Engineer: The target is a ketosteroid isomerase-related protein from Nitratireductor, with this sequence: MSQLETRSLVERFLTALNAADWDAATTLVAEDAAIDLPGEERVIGADKLHWYLGQTGRQYRFHVSDLEILVSESGVRAAAEFTLTRNYVDSSDLPEQIRGQSVALQGAIMFEVDDGKITRMTRYERPAE

The starting design is a 63-residue minibinder: GKIKPDFDKFIDAAKKAGDELKYVVKMPKIPLLPFYIGNVEFRRKYDEENDETILYVTPLKKQ

Predicted structure:
Amino acid sequence: MSQLETRSLVERFLTALNAADWDAATTLVAEDAAIDLPGEERVIGADKLHWYLGQTGRQYRFHVSDLEILVSESGVRAAAEFTLTRNYVDSSDLPEQIRGQSVALQGAIMFEVDDGKITRMTRYERPAE
Amino acid sequence: GKIKPDFDKFIDAAKKAGDELKYVVKMPKIPLLPFYIGNVEFRRKYDEENDETILYVTPLKKQ
């Protein structure tokens, strides 16, 4: 893939996530993609990611801002850095200390892409100071 | 009966230990990504073999 194609793919993915459009987001993800999320076991594939996003959407809304995208010279790898804001729902299913709270994180995702799809995604995060 | 987590005590214990601690707790089994209270990370894992929810509590601040 070209650098421009890779940048476009990453931008479209994050835009879909920011709109909570799980269908649009996972259309861009390979059927066998390897997805590593903080503190979670590896998720395999677009269908499992779609299910996972649906579950997390019951717990919080999130918003990506301050986005910076870096693309490798070959176009095969990319990185996104961003501020991630989580707005937790006010639900008895959540710990009372985060229930209805807004939390800011500094986040990054490392991407690998092939044939117009995201094939690998590793998310990193830390609390914003 | 089931034991409800006491997050304030978990925070204090983890900061004192300066290391990850784990607790068997009562929490919903639905997926919950790591969450943060202050600079303490909370991560849970459901242990199907023992039907237990394990909460990992890790201080993130440099000492």
């Amino acid at each position: 893939m070209s650098q421009l194609e890779t940048r476009s793919l990453v931008e479209r993915f994050l835009t879909a996530l920011n709109a909570a459009d799980w269908d649009a987001a996972t259309t861009l993800v390979a059927e066998d993609a390897a997805i590593d999320l903080p503190g979670e076991e590896r998720v395999i594939g677009a269908d499992k990611l779609h299910w996972y996003l649906g579950q997390t959407g019951r717990q919080y809304r999130f918003h990506v801002s301050d986005l910076e995208i870096l693309v490798s010279e070959s176009g095969v790898r990319a990185a996104a850095e961003f501020t991630l804001t989580r707005n937790y729902v006010d639900s008895s299913d959540l710990p009372e200390q985060i229930r209805g709270q807004s939390v800011a994180l500094q986040g990054a995702i490392m991407f690998e892409v092939d044939d117009g799809k995201i094939t690998r995604m590793t998310r990193y995060e830390r609390p914003a100071e | 009966g089931k034991i409800k987590p006491d997050f304030d005590k978990f925070i204090d214990a983890a900061k004192k230990a300066g290391d990850e601690l784990k607790y068997v707790v009562k929490m919903p089994k639905i997926p919950l990504l790591p969450f943060y209270i202050g600079n303490v990370e909370f991560r849970r894992k459901y242990d199907e073999e023992n039907d237990e929810t394990i909460l990992y509590v890790t201080p993130l601040k440099k000492q």

How does it sit on the target?

Analyst: It has no reliable placement, so no starting contacts can be trusted. Every structure and outcome here is computed, and none is confirmed by experiment. Each variant is built on the running best and compared with it.

Engineer: What happens with Phe7His in the binder's first helix and Ile37Ala in its second strand?

Analyst: The modelled interface deteriorates. Both mutations reduce hydrophobic surface, but neither design settles on the target, so there are no contacts to explain the result. The starting design remains the running best.

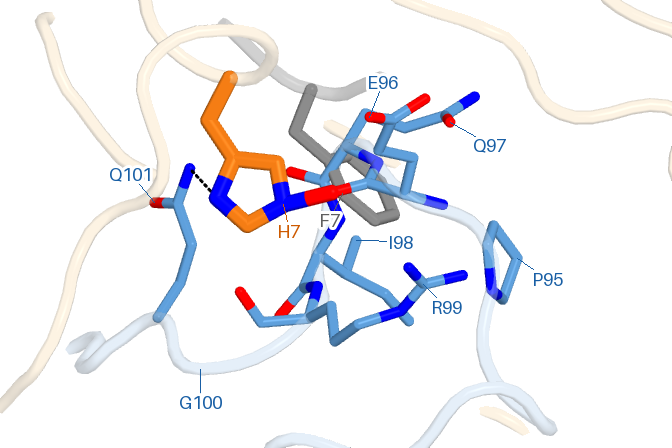
Phe7His near target residues Pro95 to Gln101, with the old binder laid onto the new pose, the old side chain gray, the new one orange and the target's residues blue. Only one of the repeated predictions is pictured each time, with dashes for its possible hydrogen bonds; the discussion ignores those that don't recur across predictions.

Engineer: And Pro34Asn in a loop, together with Glu41Met in the third strand?

Analyst: The modelled interface improves, and the binder now takes a defined position. Asn34 hydrogen-bonds to the backbone of target Pro38, while its own backbone bonds to target Arg86. Asparagine offers hydrogen-bond donors that proline lacks, which may suit this polar spot. Met41 makes no consistent contact, but the two effects can't be separated. Both mutations are carried forward.

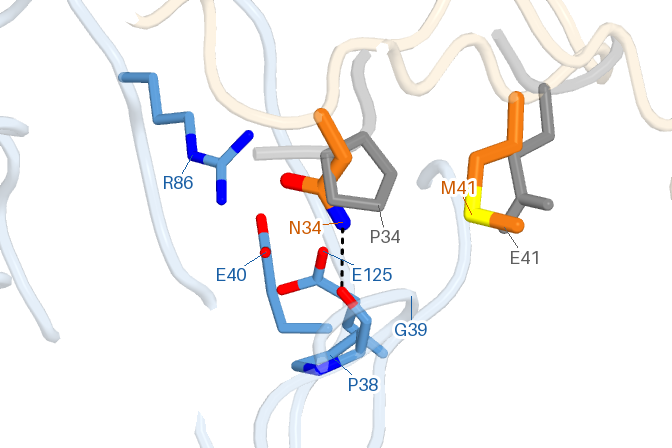
Pro34Asn and Glu41Met with target Pro38, Gly39, Glu40, Arg86 and Glu125.

Engineer: What does Phe10Leu do in the first helix?

Analyst: It leaves the modelled interface essentially unchanged. Neither the ring nor the smaller leucine keeps in touch with the target. Binder Leu33 picks up a contact with target Tyr60 to no evident benefit, and the running best keeps Phe10.

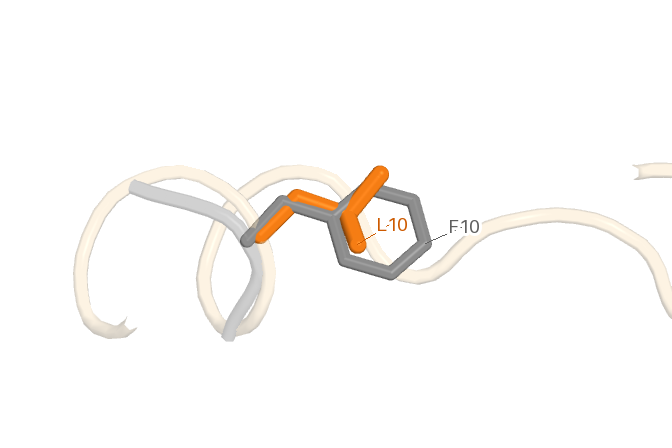
Phe10Leu, with no target residue close enough to be drawn.

Engineer: How about Gly38Leu and Leu60Trp, both in loops?

Analyst: With that pair the modelled interface deteriorates. In the running best, Gly38 grazes target Pro127 and Leu60 rests against it, whereas the variant has no dependable placement. Both replacements add bulk, so crowding is plausible, though either could be responsible. Neither is kept.

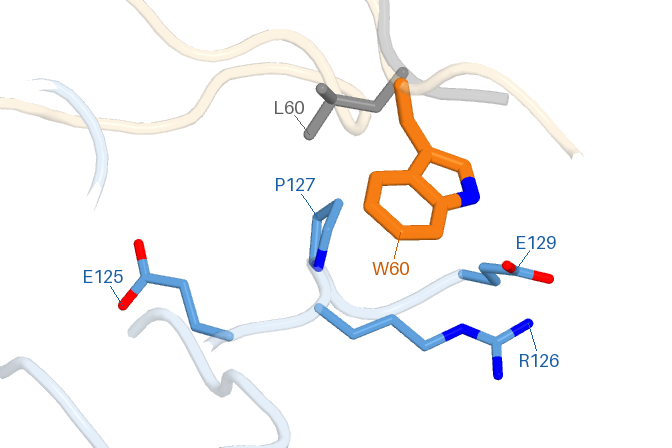
Leu60Trp with target Glu125, Arg126, Pro127 and Glu129.

Engineer: What about Phe7Tyr in the first helix with Thr53Tyr in the fourth strand?

Analyst: This variant improves the modelled interface and becomes the running best. Tyr7 lies against target Pro95 and Gln97 just as phenylalanine does, preserving the commonly favorable pairing of an aromatic ring with proline. Position 53 has no lasting target contact with either side chain. The contacts don't reveal why the pair helps, or which mutation matters.

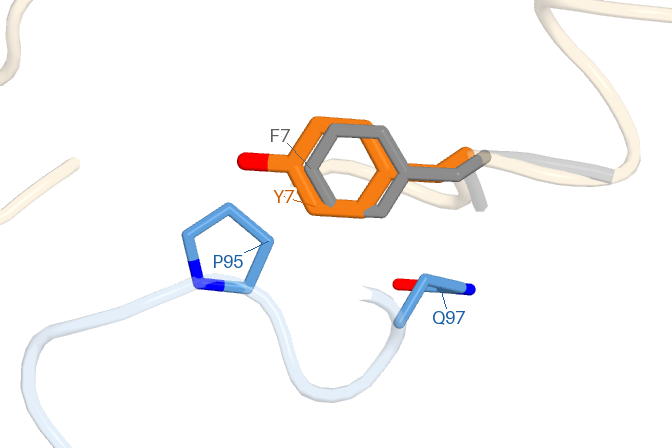
Phe7Tyr with target Pro95 and Gln97.

Engineer: Suppose the binder takes Pro31Ile in a loop and Tyr36Val in the second strand.

Analyst: The modelled interface deteriorates sharply. Beforehand, the backbone of Pro31 hydrogen-bonds to target Gln59, and Tyr36 lies across target Leu105, Glu125 and Pro127, with a hydrogen bond to the glutamate. Afterward, the binder's position is uncertain. Valine has neither tyrosine's reach nor its hydroxyl, and losing proline may loosen the loop, so both are suspects. The running best stands.

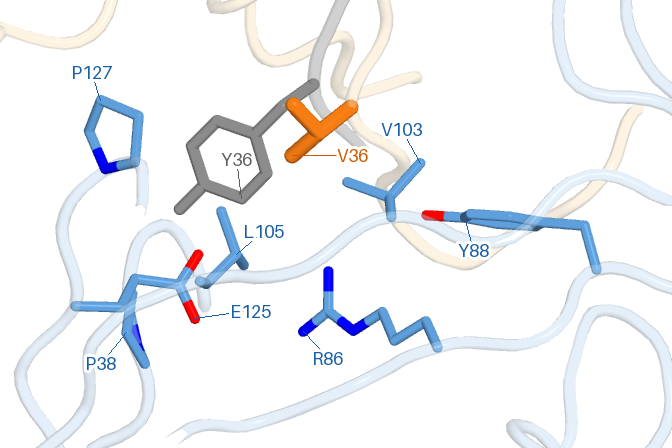
Tyr36Val with target residues including Arg86, Leu105, Glu125 and Pro127.

Engineer: What does Phe10Leu do on the present running best?

Analyst: This time the modelled interface improves, and Leu10 is adopted. Position 10 still has no steady hold on the target. Elsewhere, binder Lys4 gains a hydrogen bond to the backbone of target Ser92, though it also nears the like charge of target Arg99, and binder Asn34 gains one to the backbone of target Gly39. The smaller side chain may let the binder settle differently. Since Tyr7 and Tyr53 are all that distinguish this background from the earlier one, the effect appears to depend on one or both.

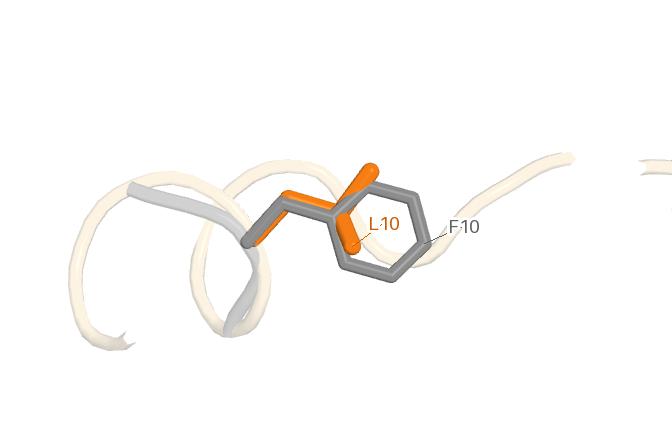
Phe10Leu, with no target residue within drawing distance.

Engineer: And Asn34Val, in the loop leading into the second strand?

Analyst: The modelled interface deteriorates, so Asn34 stays. Asparagine hydrogen-bonds to target Glu40 and to the backbone of target Pro38 and Gly39. Valine instead leans on Gly39 and bonds through its backbone to target Arg86. Its side chain can't form hydrogen bonds, which probably costs it beside this polar loop. Binder Tyr7, Ile30 and Pro31 also lose their respective contacts with target Gln97, Asp93 and Gln59.

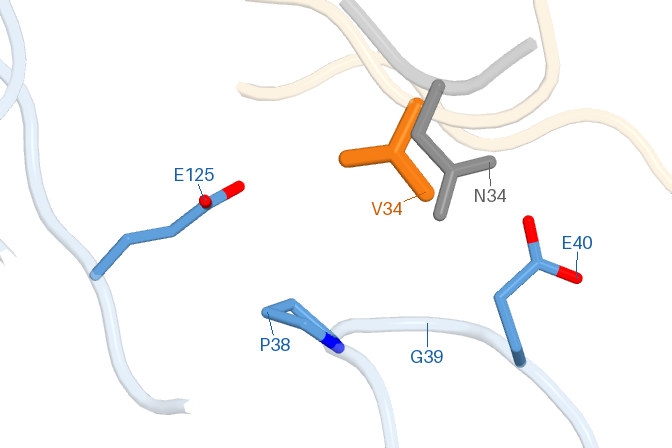
Asn34Val with target Pro38, Gly39, Glu40 and Glu125.

Engineer: What comes of Arg43Tyr in the third strand?

Analyst: The modelled interface improves, and Tyr43 joins the running best. Both side chains sit against target Gly39, where a flat ring may cover the exposed backbone better than a flexible, charged chain. Binder Pro31 now nestles against target Leu94 and Pro95, and binder Leu32 against target Gln55. The Tyr7, Ile30 and Pro31 contacts lost with Asn34Val disappear here too, which suggests they are dispensable.

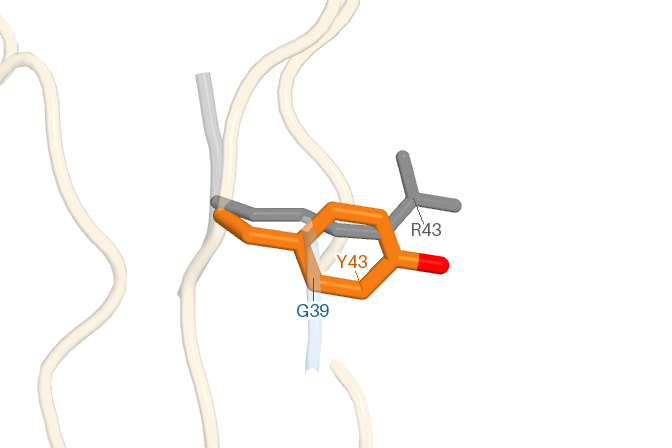
Arg43Tyr with target Gly39.

Engineer: How does the loop mutation Gly38Val fare?

Analyst: The modelled interface deteriorates badly, and glycine stays. Gly38 only brushes target Pro127, and valine finds no regular partner. Binder Lys4 leaves target Ser92 and Arg99, and binder Leu32 loses its backbone bond to target Gln59, although Asn34 gains a bond to the target's Pro38 backbone. The loop may need a bend that glycine allows, which would also fit the variant containing Gly38Leu.

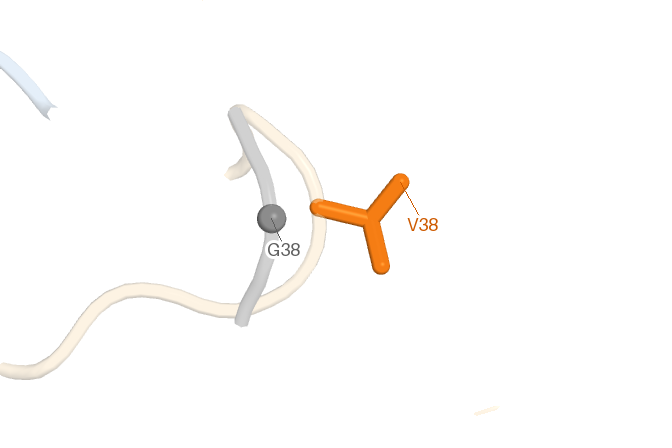
Gly38Val, with no target residue near enough to show.

Engineer: What about Ile37Asn in the second strand?

Analyst: It makes the modelled interface deteriorate severely and is dropped. Ile37 presses against target Gln97, while with asparagine the binder has no convincing placement. A polar neighbor doesn't necessarily call for a polar partner: isoleucine can lie along glutamine's methylene groups, and its branched shape favors a strand. Asparagine may give up both advantages.

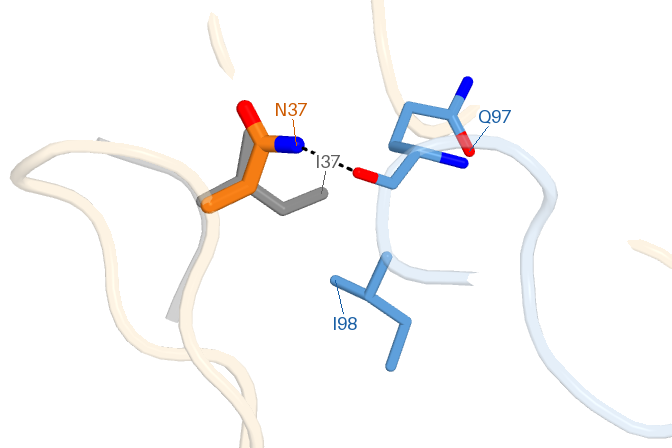
Ile37Asn with target Gln97 and Ile98.

Engineer: And the loop mutations Leu32Thr and Asn39Glu together?

Analyst: The modelled interface deteriorates greatly. Leu32 contacts target Gln55 and bonds through its backbone to target Gln59, whereas the shorter threonine only skims target Gln59 and Asp93. Asn39 lightly touches target Pro127, but glutamate puts a negative charge near target Glu129. Binder Pro31 also slips off target Pro95. Lost packing and repulsion could each contribute, and neither mutation is kept.

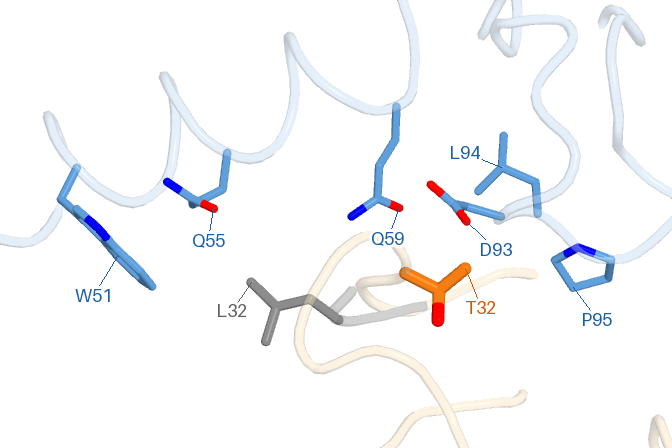
Leu32Thr with target residues including Gln55, Gln59, Asp93 and Pro95.

Engineer: What does Leu32Gly do by itself?

Analyst: Here the modelled interface deteriorates, leaving Leu32 in place. Glycine has no side chain to lay against target Gln55, and its contact with target Gln59 is marginal. The neighboring binder Leu33 loses its own backbone bond to Gln59, and a new contact between binder Tyr43 and target Glu40 doesn't compensate. Leucine probably helps hold this loop against the target's helix.

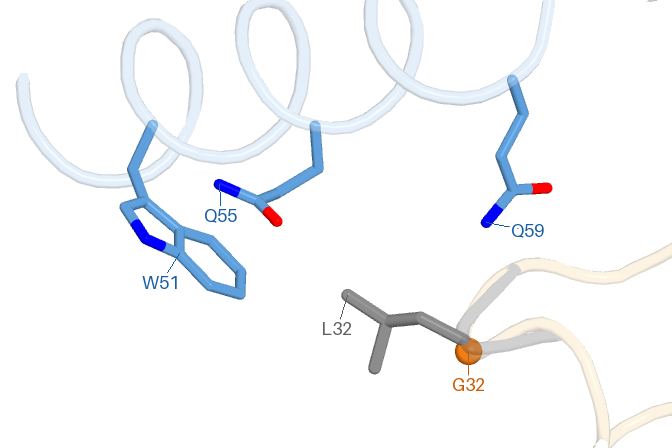
Leu32Gly with target Trp51, Gln55 and Gln59.

Engineer: Take Lys29Thr in a loop with Ile37Thr in the second strand.

Analyst: The modelled interface deteriorates steeply, and both are discarded. Position 29 loses its faint touch on target Asp93, while Thr37 still meets target Gln97. Binder Leu32 loses its bond to target Gln59, and Asn34 gains one to the target's Pro38 backbone. Threonine is branched like isoleucine but smaller and more polar, so hydrophobic bulk may matter at 37, though Lys29Thr could share the blame.

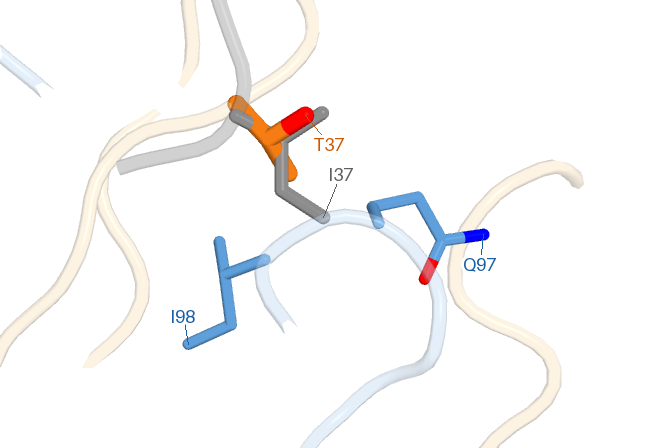
Ile37Thr with target Gln97 and Ile98.

Engineer: How about Tyr36His in the second strand and Leu60Ile in a loop?

Analyst: The modelled interface deteriorates, so the running best is unchanged. His36 retains tyrosine's contacts with target Leu105, Glu125 and Pro127, including the hydrogen bond, and Ile60 meets Pro127 as leucine does. Binder Asn34 even adds a bond to the target's Pro38 backbone. The contacts don't account for the decline, although a smaller ring or different branching might fit less snugly.

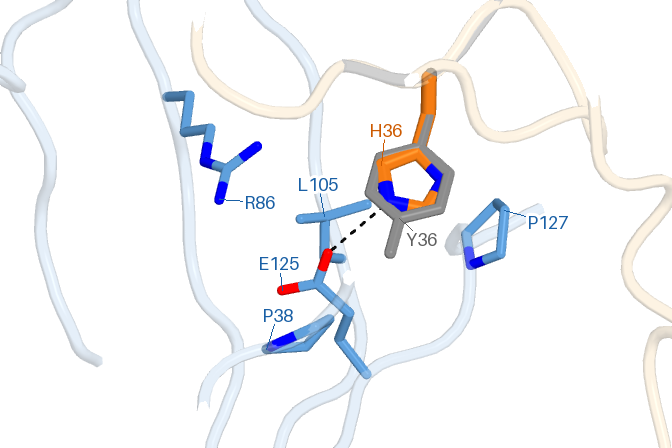
Tyr36His with target Pro38, Arg86, Leu105, Glu125 and Pro127.

Engineer: What happens with Lys29Asn and Ile37Gln?

Analyst: The modelled interface deteriorates by a wide margin, and neither is retained. The binder no longer has a clear position, where Lys29 otherwise grazes target Asp93 and Ile37 rests on target Gln97. The pair doesn't isolate a cause, but every variant so far that replaces Ile37 with something smaller or more polar fares worse.

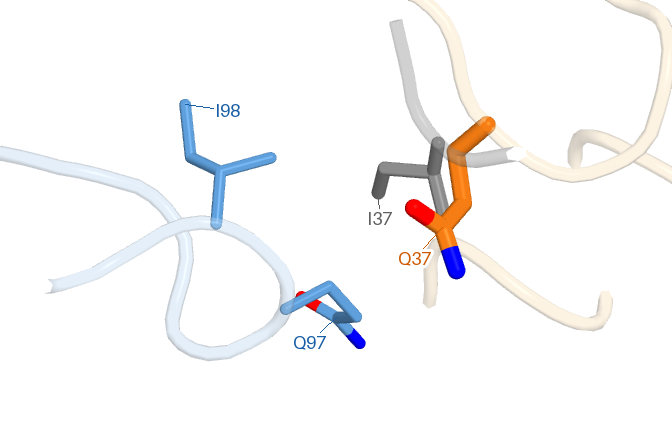
Ile37Gln with target Gln97 and Ile98.

Engineer: And Met41Val in the third strand?

Analyst: With valine the modelled interface deteriorates heavily, so Met41 remains. Methionine only just reaches target Pro38, and valine has no stable contact. Elsewhere, binder Pro31 comes off target Leu94 and Pro95, and binder Leu32 off target Gln55. The long, flexible methionine may support that loop's placement indirectly, so little target contact doesn't mean a position is free to change.

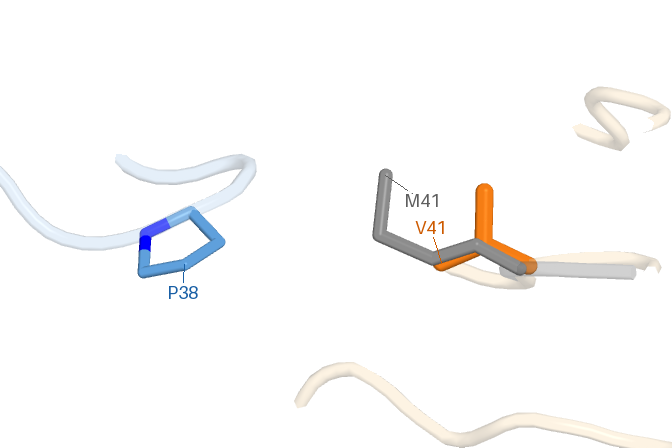
Met41Val with target Pro38.

Engineer: What about Pro31Thr and Leu33Tyr, within the same loop?

Analyst: The modelled interface deteriorates, and the pair is set aside. Thr31 trades proline's packing against target Leu94 and Pro95 for a backbone bond to target Gln59. Leu33 fits against target Tyr52, Gln55, Thr56 and Gln59; tyrosine keeps most of that, and the backbone bond to Gln59, but packs against target Glu40 in place of Gln59. Binder Leu32 shifts from Gln55 and Gln59 to Pro95. Either lost rigidity or added bulk may displace the loop.

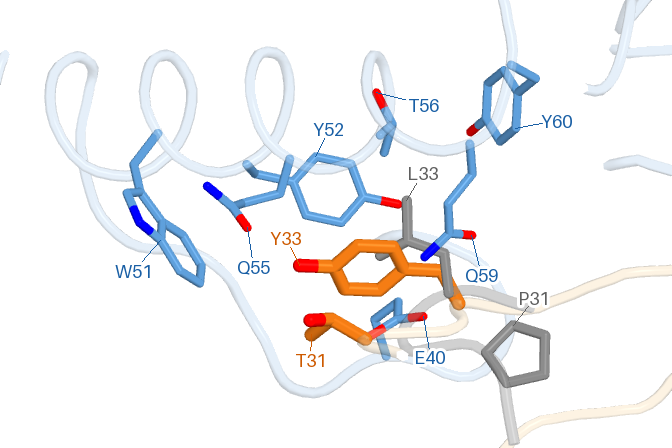
Leu33Tyr and Pro31Thr with target residues including Glu40, Tyr52, Gln55, Thr56 and Gln59.

Engineer: What does Phe35Asp do in the second strand?

Analyst: The modelled interface deteriorates drastically, and Phe35 is kept. Its ring lies against target Pro95 and Ile98, whereas the aspartate variant has no trustworthy placement. A short, charged side chain probably can't cover that nonpolar patch, and burying it would mean shedding water with little in return.

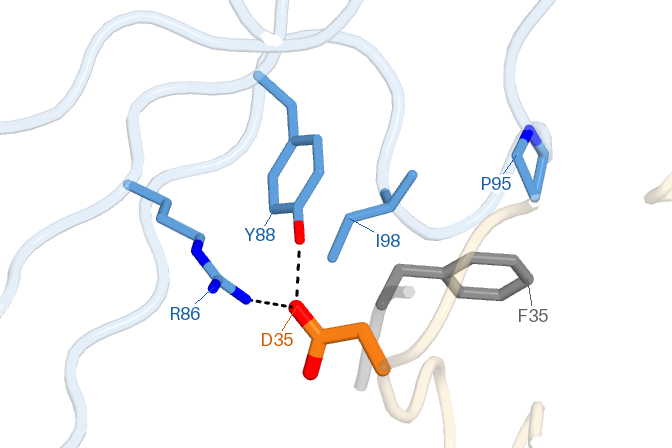
Phe35Asp with target Arg86, Tyr88, Pro95 and Ile98.

Engineer: Which design is best overall?

Analyst: The one carrying Phe7Tyr, Phe10Leu, Pro34Asn, Glu41Met, Arg43Tyr and Thr53Tyr. Its modelled interface improves greatly on the start, though it is predicted with only moderate confidence. Its sequence is: GKIKPDYDKLIDAAKKAGDELKYVVKMPKIPLLNFYIGNVMFYRKYDEENDEYILYVTPLKKQ

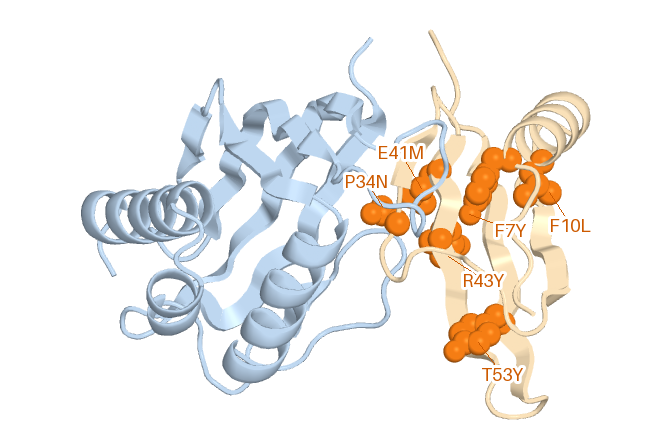
The whole final complex, with the target pale blue, the binder pale orange and the side chains that differ from the start as orange spheres.

Engineer: So what does this target want from a binder?

Analyst: The predictions favor a mostly hydrophobic loop and strand spanning binder positions 31 to 37. Proline at 31 meets target Leu94 and Pro95, while leucines at 32 and 33 lie along the target's helix and bond through their backbones to its Gln59. Position 34 suits a polar asparagine, whose partners vary but are target Arg86 and Glu125 in the best design. Then come phenylalanine at 35 for target Pro95 and Ile98, tyrosine at 36 for target Leu105, Glu125 and Pro127, and isoleucine at 37 for target Gln97. The evidence at 31, 33 and 36 comes only from paired mutations.

Around that stretch, the favored design sets Tyr7 on target Pro95, Tyr43 on target Gly39 and Leu60 on target Pro127, with hydrogen bonds from binder Lys4 and Asp8 to target Ser92 and Gln97. Binder Leu10, Gly38 and Met41 matter despite little or no contact, probably by shaping the binder. The predictions argue against polar or charged replacements at 35 and 37, shorter side chains at 32 and 41, valine at 34 and added bulk at 38, and more tentatively against a negative charge near target Glu129.